An aspartate on a loop of the target, a nonstructural protein from Microviridae sp., lies where both chains of this antibody Fv meet it. All structures and outcomes here are computational predictions, and none comes from an assay.

Target sequence: MGVHAPSSSIKGHNMTNQMYSIYDEIIQTYNLPFTAINDADAMRMFYNASLNEDTTLHKSPTDFTLYYVAEYNSDTGSYNNITPPKQIIKLTSLNQQNQINE

Starting Fv: VH: EVQLQQSGADLVKPGASVKLSCTASGFTLTRYNTHWVKQRPEQGLEWIGRIISYDGKTKYDPKFQGKATITTDTSSNTAYLQLSSLTSEDTAVYYCASSPAVLGIGFLYWGQGTSVTVSS VL: DIQMTQSPASLSASVGETVTITCRASGNVGYNLAWYQQKQGKSPQLLVYSASNLADGVPSRFSGSGSGTQYSLKINSLQPEDFGSYYCQHYYSSPYTFGGGTKLEIK

Predicted structure:
Amino acid sequence: MGVHAPSSSIKGHNMTNQMYSIYDEIIQTYNLPFTAINDADAMRMFYNASLNEDTTLHKSPTDFTLYYVAEYNSDTGSYNNITPPKQIIKLTSLNQQNQINE
Amino acid sequence: EVQLQQSGADLVKPGASVKLSCTASGFTLTRYNTHWVKQRPEQGLEWIGRIISYDGKTKYDPKFQGKATITTDTSSNTAYLQLSSLTSEDTAVYYCASSPAVLGIGFLYWGQGTSVTVSS
Amino acid sequence: DIQMTQSPASLSASVGETVTITCRASGNVGYNLAWYQQKQGKSPQLLVYSASNLADGVPSRFSGSGSGTQYSLKINSLQPEDFGSYYCQHYYSSPYTFGGGTKLEIK
């Protein structure tokens, strides 16, 4: 079940995309993965979602951590797993970074 | 396979109410927010409102406040839209749509739509 | 409440041409912007989310861009299956309003 893994941009010729997932620390489960161009793009999406009052990220920010989980080649539809998943940032740490930079 | 299956078309009289259903298969509504969207004949899309499935909290566009009521039944994996005091302006196709509760990525899954016709 | 102004309302183009549809938000939506395609008689389908991320299965000839209040959907090398209506939508905060739509007709 879940969100399919979209191609992220035509700017990246050769359409290999990094795949990320938001890990729920409470139920110990990775959510449906999504693509981003790089870690910064994934972090931007993660932070922006947390500003939306309708997301669980907004409601329970201490529960969520962003991970890099796979490479995805949009030309071939193939995945290459990152084993183990690479932790990128906890949401609470990302929120603190963005408060400092405001 | 992921699917949102909506109830069949309704022909109803002015002043009546109707309750539309939207049943998810291939995923659980508790991990998604459910939205309802109205599309009058040959018109654009109008957001009606949404329910956050994990806490049942609803919000509506002000145009639909008092017109629409959104509920869920997690045991049947079904969301509902009730429309009250129907008028000809309520004649439309109504879509349910789901977005993941954890991450705002727009409306990823859409039902097939339910046609409601209000006529005397 | 944030309103979305989408233009043009209709657009006619030939197969192989490139078209651009624009959407202006009345307030900053912070990349919380989606594009949908709706073919005649069908449900809308997500094309782009987060302003520039293609949904799965969407051909790479589609691209989204923009930030803040100005967003665009570009379709390179139009194909016959691209005709239909296109809608932008913000999901920054409730209400999640749609643009007025663009009907794309292929000549």

HC and LC mark the antibody's heavy and light chains, each numbered sequentially rather than by an antibody scheme. Each candidate is compared with the parent sequence, the best design so far, and its mutations are kept only if it improves on that parent.

LC Asn53 rests against target Met45. In what direction, if any, would LC N53L move predicted binding?

Result: Downward, and no reliable pose emerges. Leucine might seem a natural partner for methionine, so the original contact does not explain the loss.

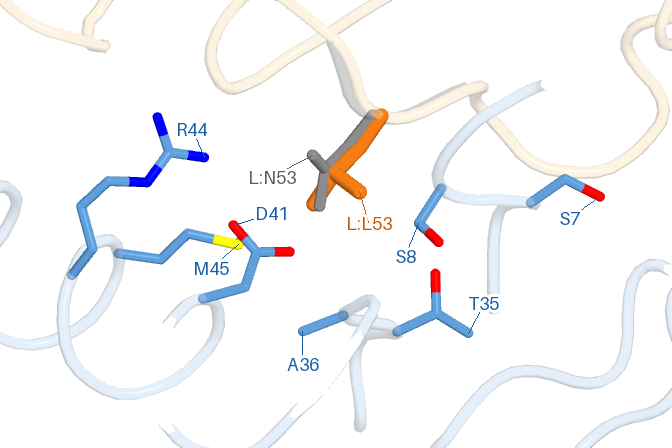
LC N53L overlaid on the parent's pose near target Arg44 and Met45, with the old side chain gray, the new one orange and target residues blue. Here and below, any dashes link polar atoms that lie close in one sampled model; a bond that most other predictions lack is treated as absent in the text.

HC Asn33 hydrogen-bonds to the backbone of target Asp54, and LC Asp56 grazes target His4. Suppose HC N33K/LC D56E were present. Would the Fv become a poorer binder?

Result: Yes, a far poorer one in the model, with uncertain placement. Lysine may be too long for asparagine's backbone bond, though either mutation could be responsible.

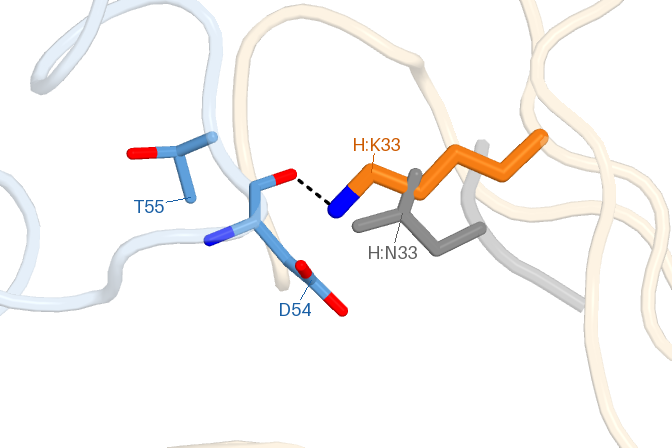
HC N33K beside target Asp54 and Thr55.

HC Tyr54 packs against target Thr56 and Lys59, while HC Ala101 forms a backbone-to-backbone hydrogen bond with that threonine. Would you expect HC Y54F/A101P to destabilise the complex?

Result: Yes, it is likely destabilised severely, and no dependable pose is found. Proline lacks an amide hydrogen and restricts the backbone, which could disrupt that pairing.

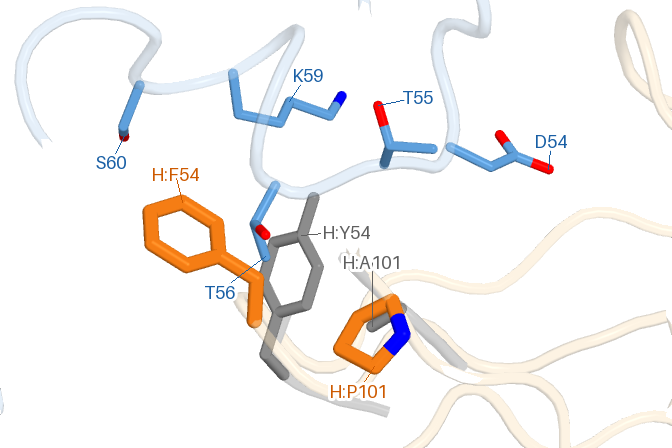
HC Y54F/A101P near target Thr56 and Lys59.

HC Gly104 brushes target Ala49 and Thr55, and the LC Tyr91 backbone hydrogen-bonds to target Asn52. Is there any binding benefit from HC G104K/LC Y91T?

Result: None. The pair is a large predicted liability and leaves the pose unresolved. Lysine may not fit in glycine's space, or threonine may unsettle the light-chain loop.

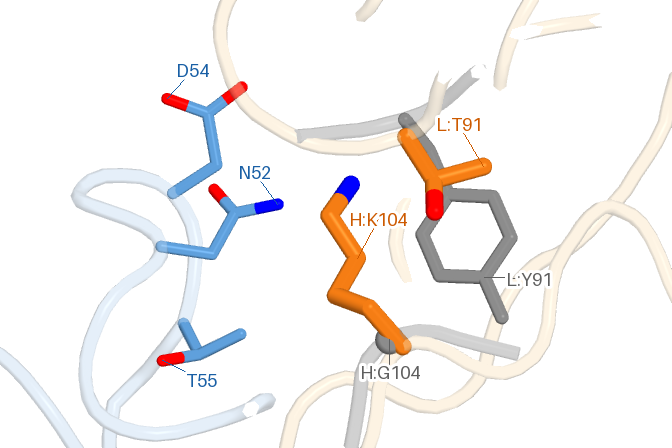
HC G104K/LC Y91T around target Asn52, Asp54 and Thr55.

HC Ile52 lies against target Asp54, whereas HC Tyr109 has no lasting target contact. Which way, if either, would HC I52S/Y109I move binding?

Result: Downward, by prediction, with no trustworthy pose. Serine may be too small to cover the aspartate, although an indirect effect of Y109I is possible.

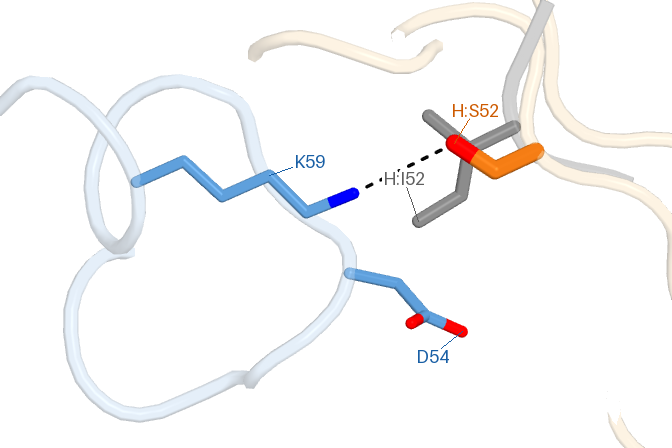
HC I52S near target Asp54 and Lys59.

HC Arg50 and Ile52 both pack against target Asp54, and the arginine forms a salt bridge with it. With HC R50K/I52V, would the Fv bind more poorly?

Result: Yes, far more poorly in the model, which cannot place it firmly. Lysine keeps the charge but lacks arginine's flat, hydrogen-bonding guanidinium, and valine is shorter than isoleucine. Either could loosen the fit.

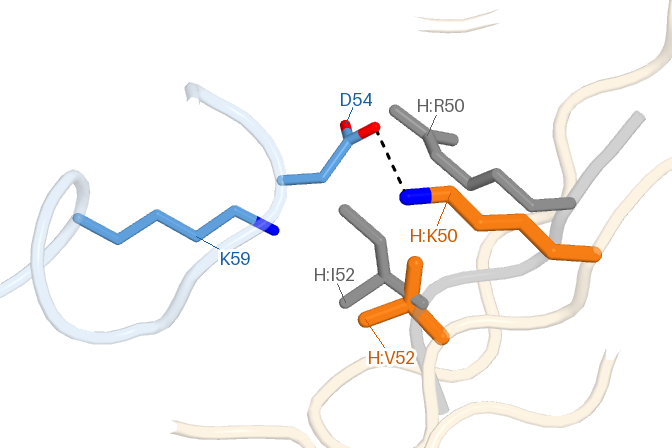
HC R50K/I52V near target Asp54 and Lys59.

HC Tyr32 has no persistent target contact, and LC Tyr92 only skims target Asn52. Should HC Y32F/LC Y92L destabilise the complex?

Result: No, stability likely stays the same. HC Phe32 meets target Leu32, while LC Leu92 packs against target Leu51 and pairs its backbone with target Glu53. These added contacts bring no evident gain.

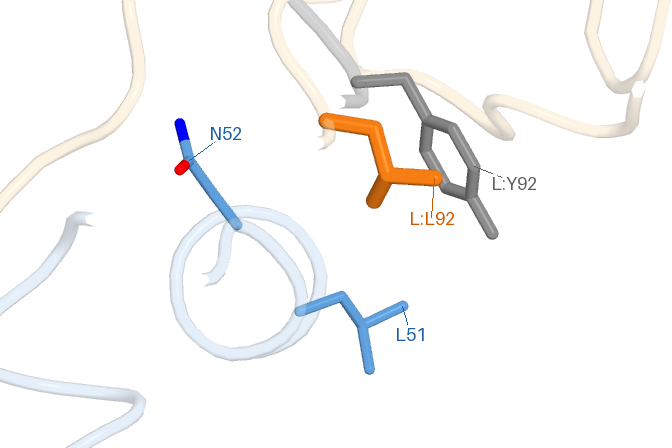
LC Y92L beside target Leu51 and Asn52.

HC Gly26 does not engage the target, while the LC Gly30 backbone hydrogen-bonds to target Asn48. Does binding benefit from HC G26K/LC G30A?

Result: No predicted benefit, and no harm. HC Lys26 stays uninvolved and LC Ala30 keeps the bond, suggesting that position 30 has room for a side chain.

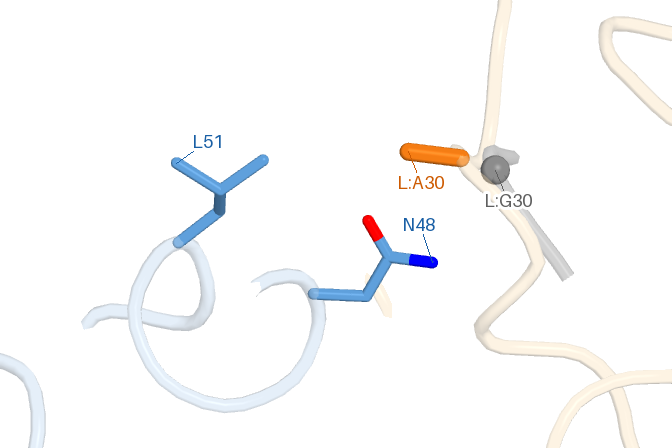
LC G30A beside target Asn48 and Leu51.

HC Lys57 makes no lasting contact with the target. In what direction, if any, would HC K57N move binding?

Result: Predicted binding stays put. The asparagine also finds no partner, though the pose shifts and LC Asn53 leaves target Met45. That packing may therefore be dispensable.

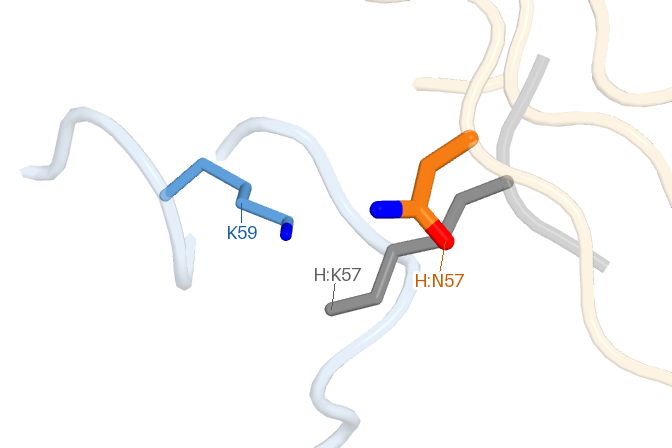
HC K57N near target Lys59.

HC Tyr54 sits against target Thr56 and Lys59, and LC Leu54 has no regular target partner. Suppose HC Y54F/LC L54I were present. Would binding suffer?

Result: No, it is modelled as about as good as before. HC Phe54 keeps both contacts and adds target Thr55, while LC Ile54 stays uninvolved. The pose shifts, again parting LC Asn53 from target Met45. The hydroxyl seems unnecessary, which casts suspicion on proline in the earlier Y54F/A101P pair.

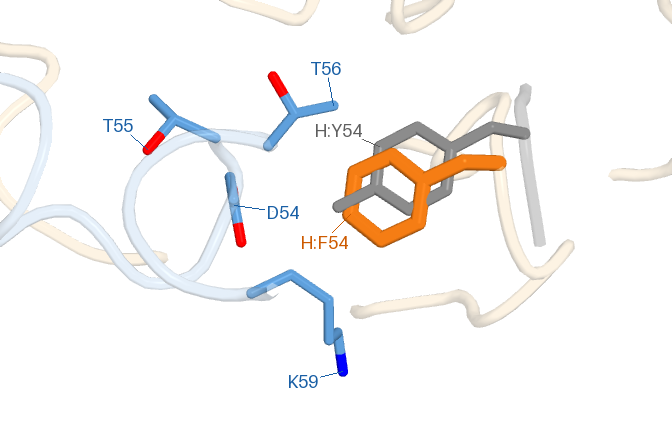
HC Y54F near target Thr55, Thr56 and Lys59.

HC Arg31 hydrogen-bonds to target Asn31. Would you expect HC R31P to destabilise the complex?

Result: Yes, it is likely destabilised, and its geometry is uncertain. Proline's side chain cannot supply the bond and may also distort CDR-H1.

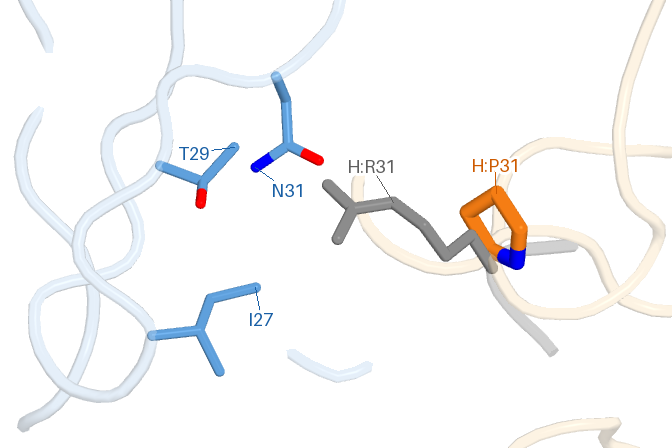
HC R31P near target Thr29 and Asn31.

HC Arg50 packs and forms a salt bridge with target Asp54, and HC Ala101 pairs with the backbone of target Thr56. Is any benefit expected from HC R50N/A101H?

Result: None. It is a large predicted liability, with no convincing pose. Asparagine gives up the charge, and histidine may crowd the backbone pairing. Their separate effects are unknown.

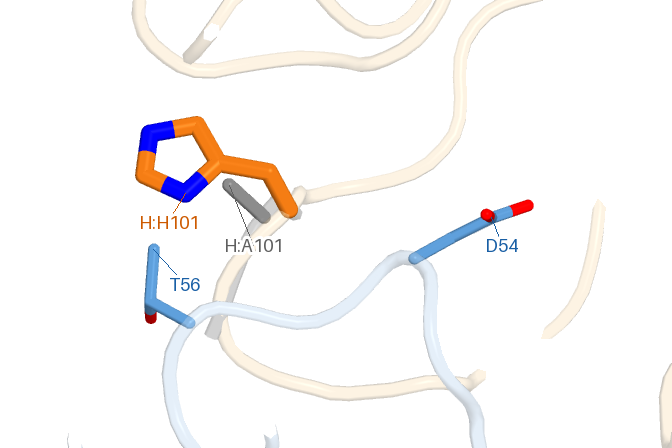
HC A101H near target Asp54 and Thr56.

HC Ile52 packs against target Asp54, and LC Gly30 bonds through its backbone to target Asn48. Where, if anywhere, would HC I52L/LC G30F move binding?

Result: Upward, by prediction, so this candidate becomes the parent sequence. HC Leu52 keeps the packing, with bulk that serine and valine lack. LC Phe30 keeps the backbone bond and reaches target Leu51, which alanine did not. That hydrophobic contact may help, but neither mutation is tested alone.

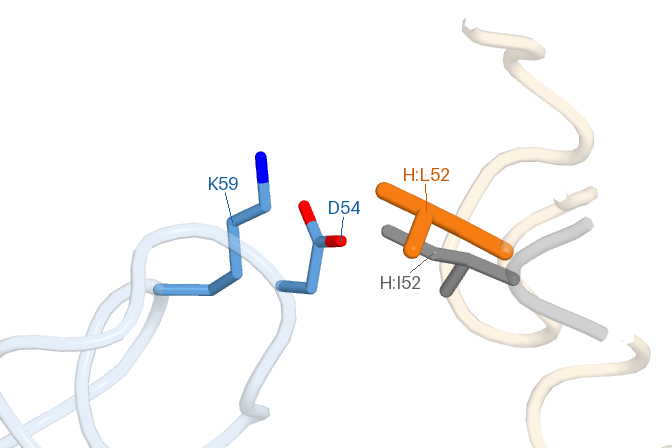
HC I52L near target Asp54 and Lys59.

HC Pro100, in CDR-H3, has no stable contact with the target. Would HC P100D make the Fv a poorer binder?

Result: No, a better one in the model, and the mutation joins the parent sequence. HC Asp100 hydrogen-bonds to target Asn31. A carboxylate is a good acceptor for an amide, which plausibly explains the gain.

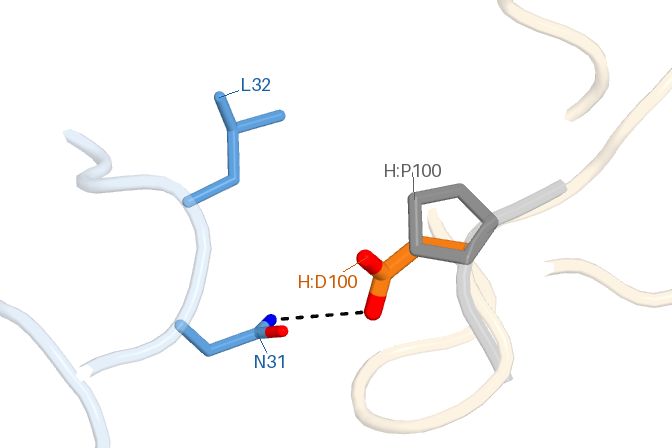
HC P100D beside target Asn31 and Leu32.

HC Leu103 packs against target Ile22 and Phe34, and in this parent LC Tyr92 leans on target Leu51. Would you expect HC L103M/LC Y92L to destabilise the complex?

Result: No, the complex is likely stabilised, and both mutations are kept. HC Met103 retains its strand contacts and reaches target Ala49 on a helix, while LC Leu92 stays against target Leu51. Flexible methionine may fill this hydrophobic patch better. Y92L appeared earlier in a neutral pair, but on a different parent, so the credit remains open.

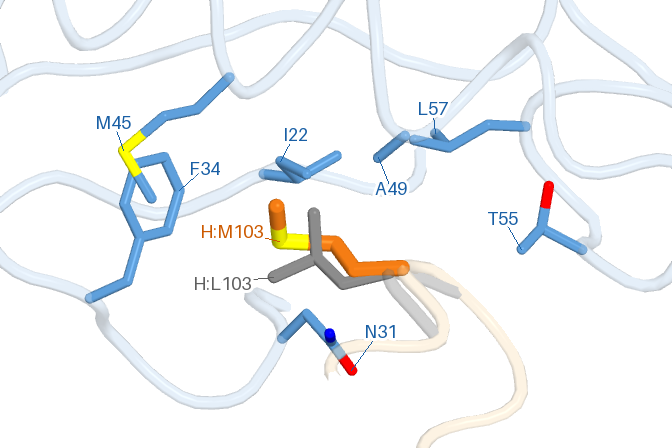
HC L103M among target Ile22, Phe34 and Ala49.

The best design overall carries HC I52L/P100D/L103M and LC G30F/Y92L. It is predicted to bind far better than the starting Fv, with a confidently modelled interface.

Final Fv: VH: EVQLQQSGADLVKPGASVKLSCTASGFTLTRYNTHWVKQRPEQGLEWIGRILSYDGKTKYDPKFQGKATITTDTSSNTAYLQLSSLTSEDTAVYYCASSDAVMGIGFLYWGQGTSVTVSS VL: DIQMTQSPASLSASVGETVTITCRASGNVFYNLAWYQQKQGKSPQLLVYSASNLADGVPSRFSGSGSGTQYSLKINSLQPEDFGSYYCQHYLSSPYTFGGGTKLEIK

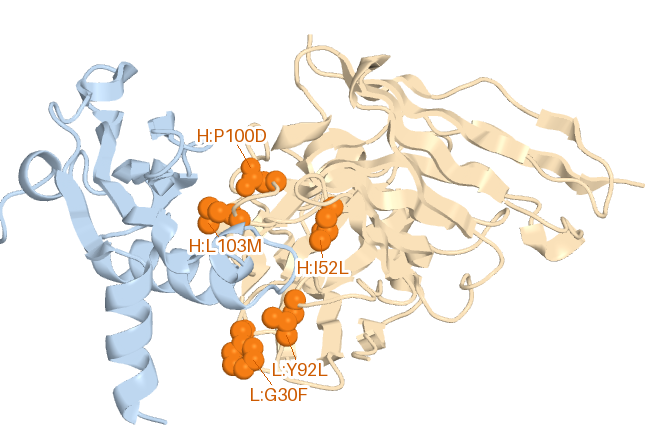
The final complex, with the target pale blue, the Fv pale orange and the mutated side chains as orange spheres.

The predictions favor enclosing target Asp54 with a salt bridge from HC Arg50, packing from HC Leu52, and hydrogen bonds from HC Asn33, LC Ser94 and LC Tyr96. In CDR-H3 they favor an acceptor, Asp100, for target Asn31 and a small Ala101 paired with the backbone of target Thr56. Hydrophobic HC Val102 and Met103 cover the patch formed by target Ile22, Phe34, Ala49, Leu57 and Phe64. An aromatic ring at HC 54 suits target Lys59, and nonpolar side chains at LC 30 and 92 suit target Leu51.

The predictions also favor keeping HC Arg31 over proline and LC Asn53 over leucine; in the final model that asparagine bonds to the backbone of target Thr35. On the weaker evidence of paired mutations, they argue against replacing HC Asn33, HC Arg50 or LC Tyr91, shrinking HC 52, putting proline or histidine at HC 101, or putting lysine at HC 104.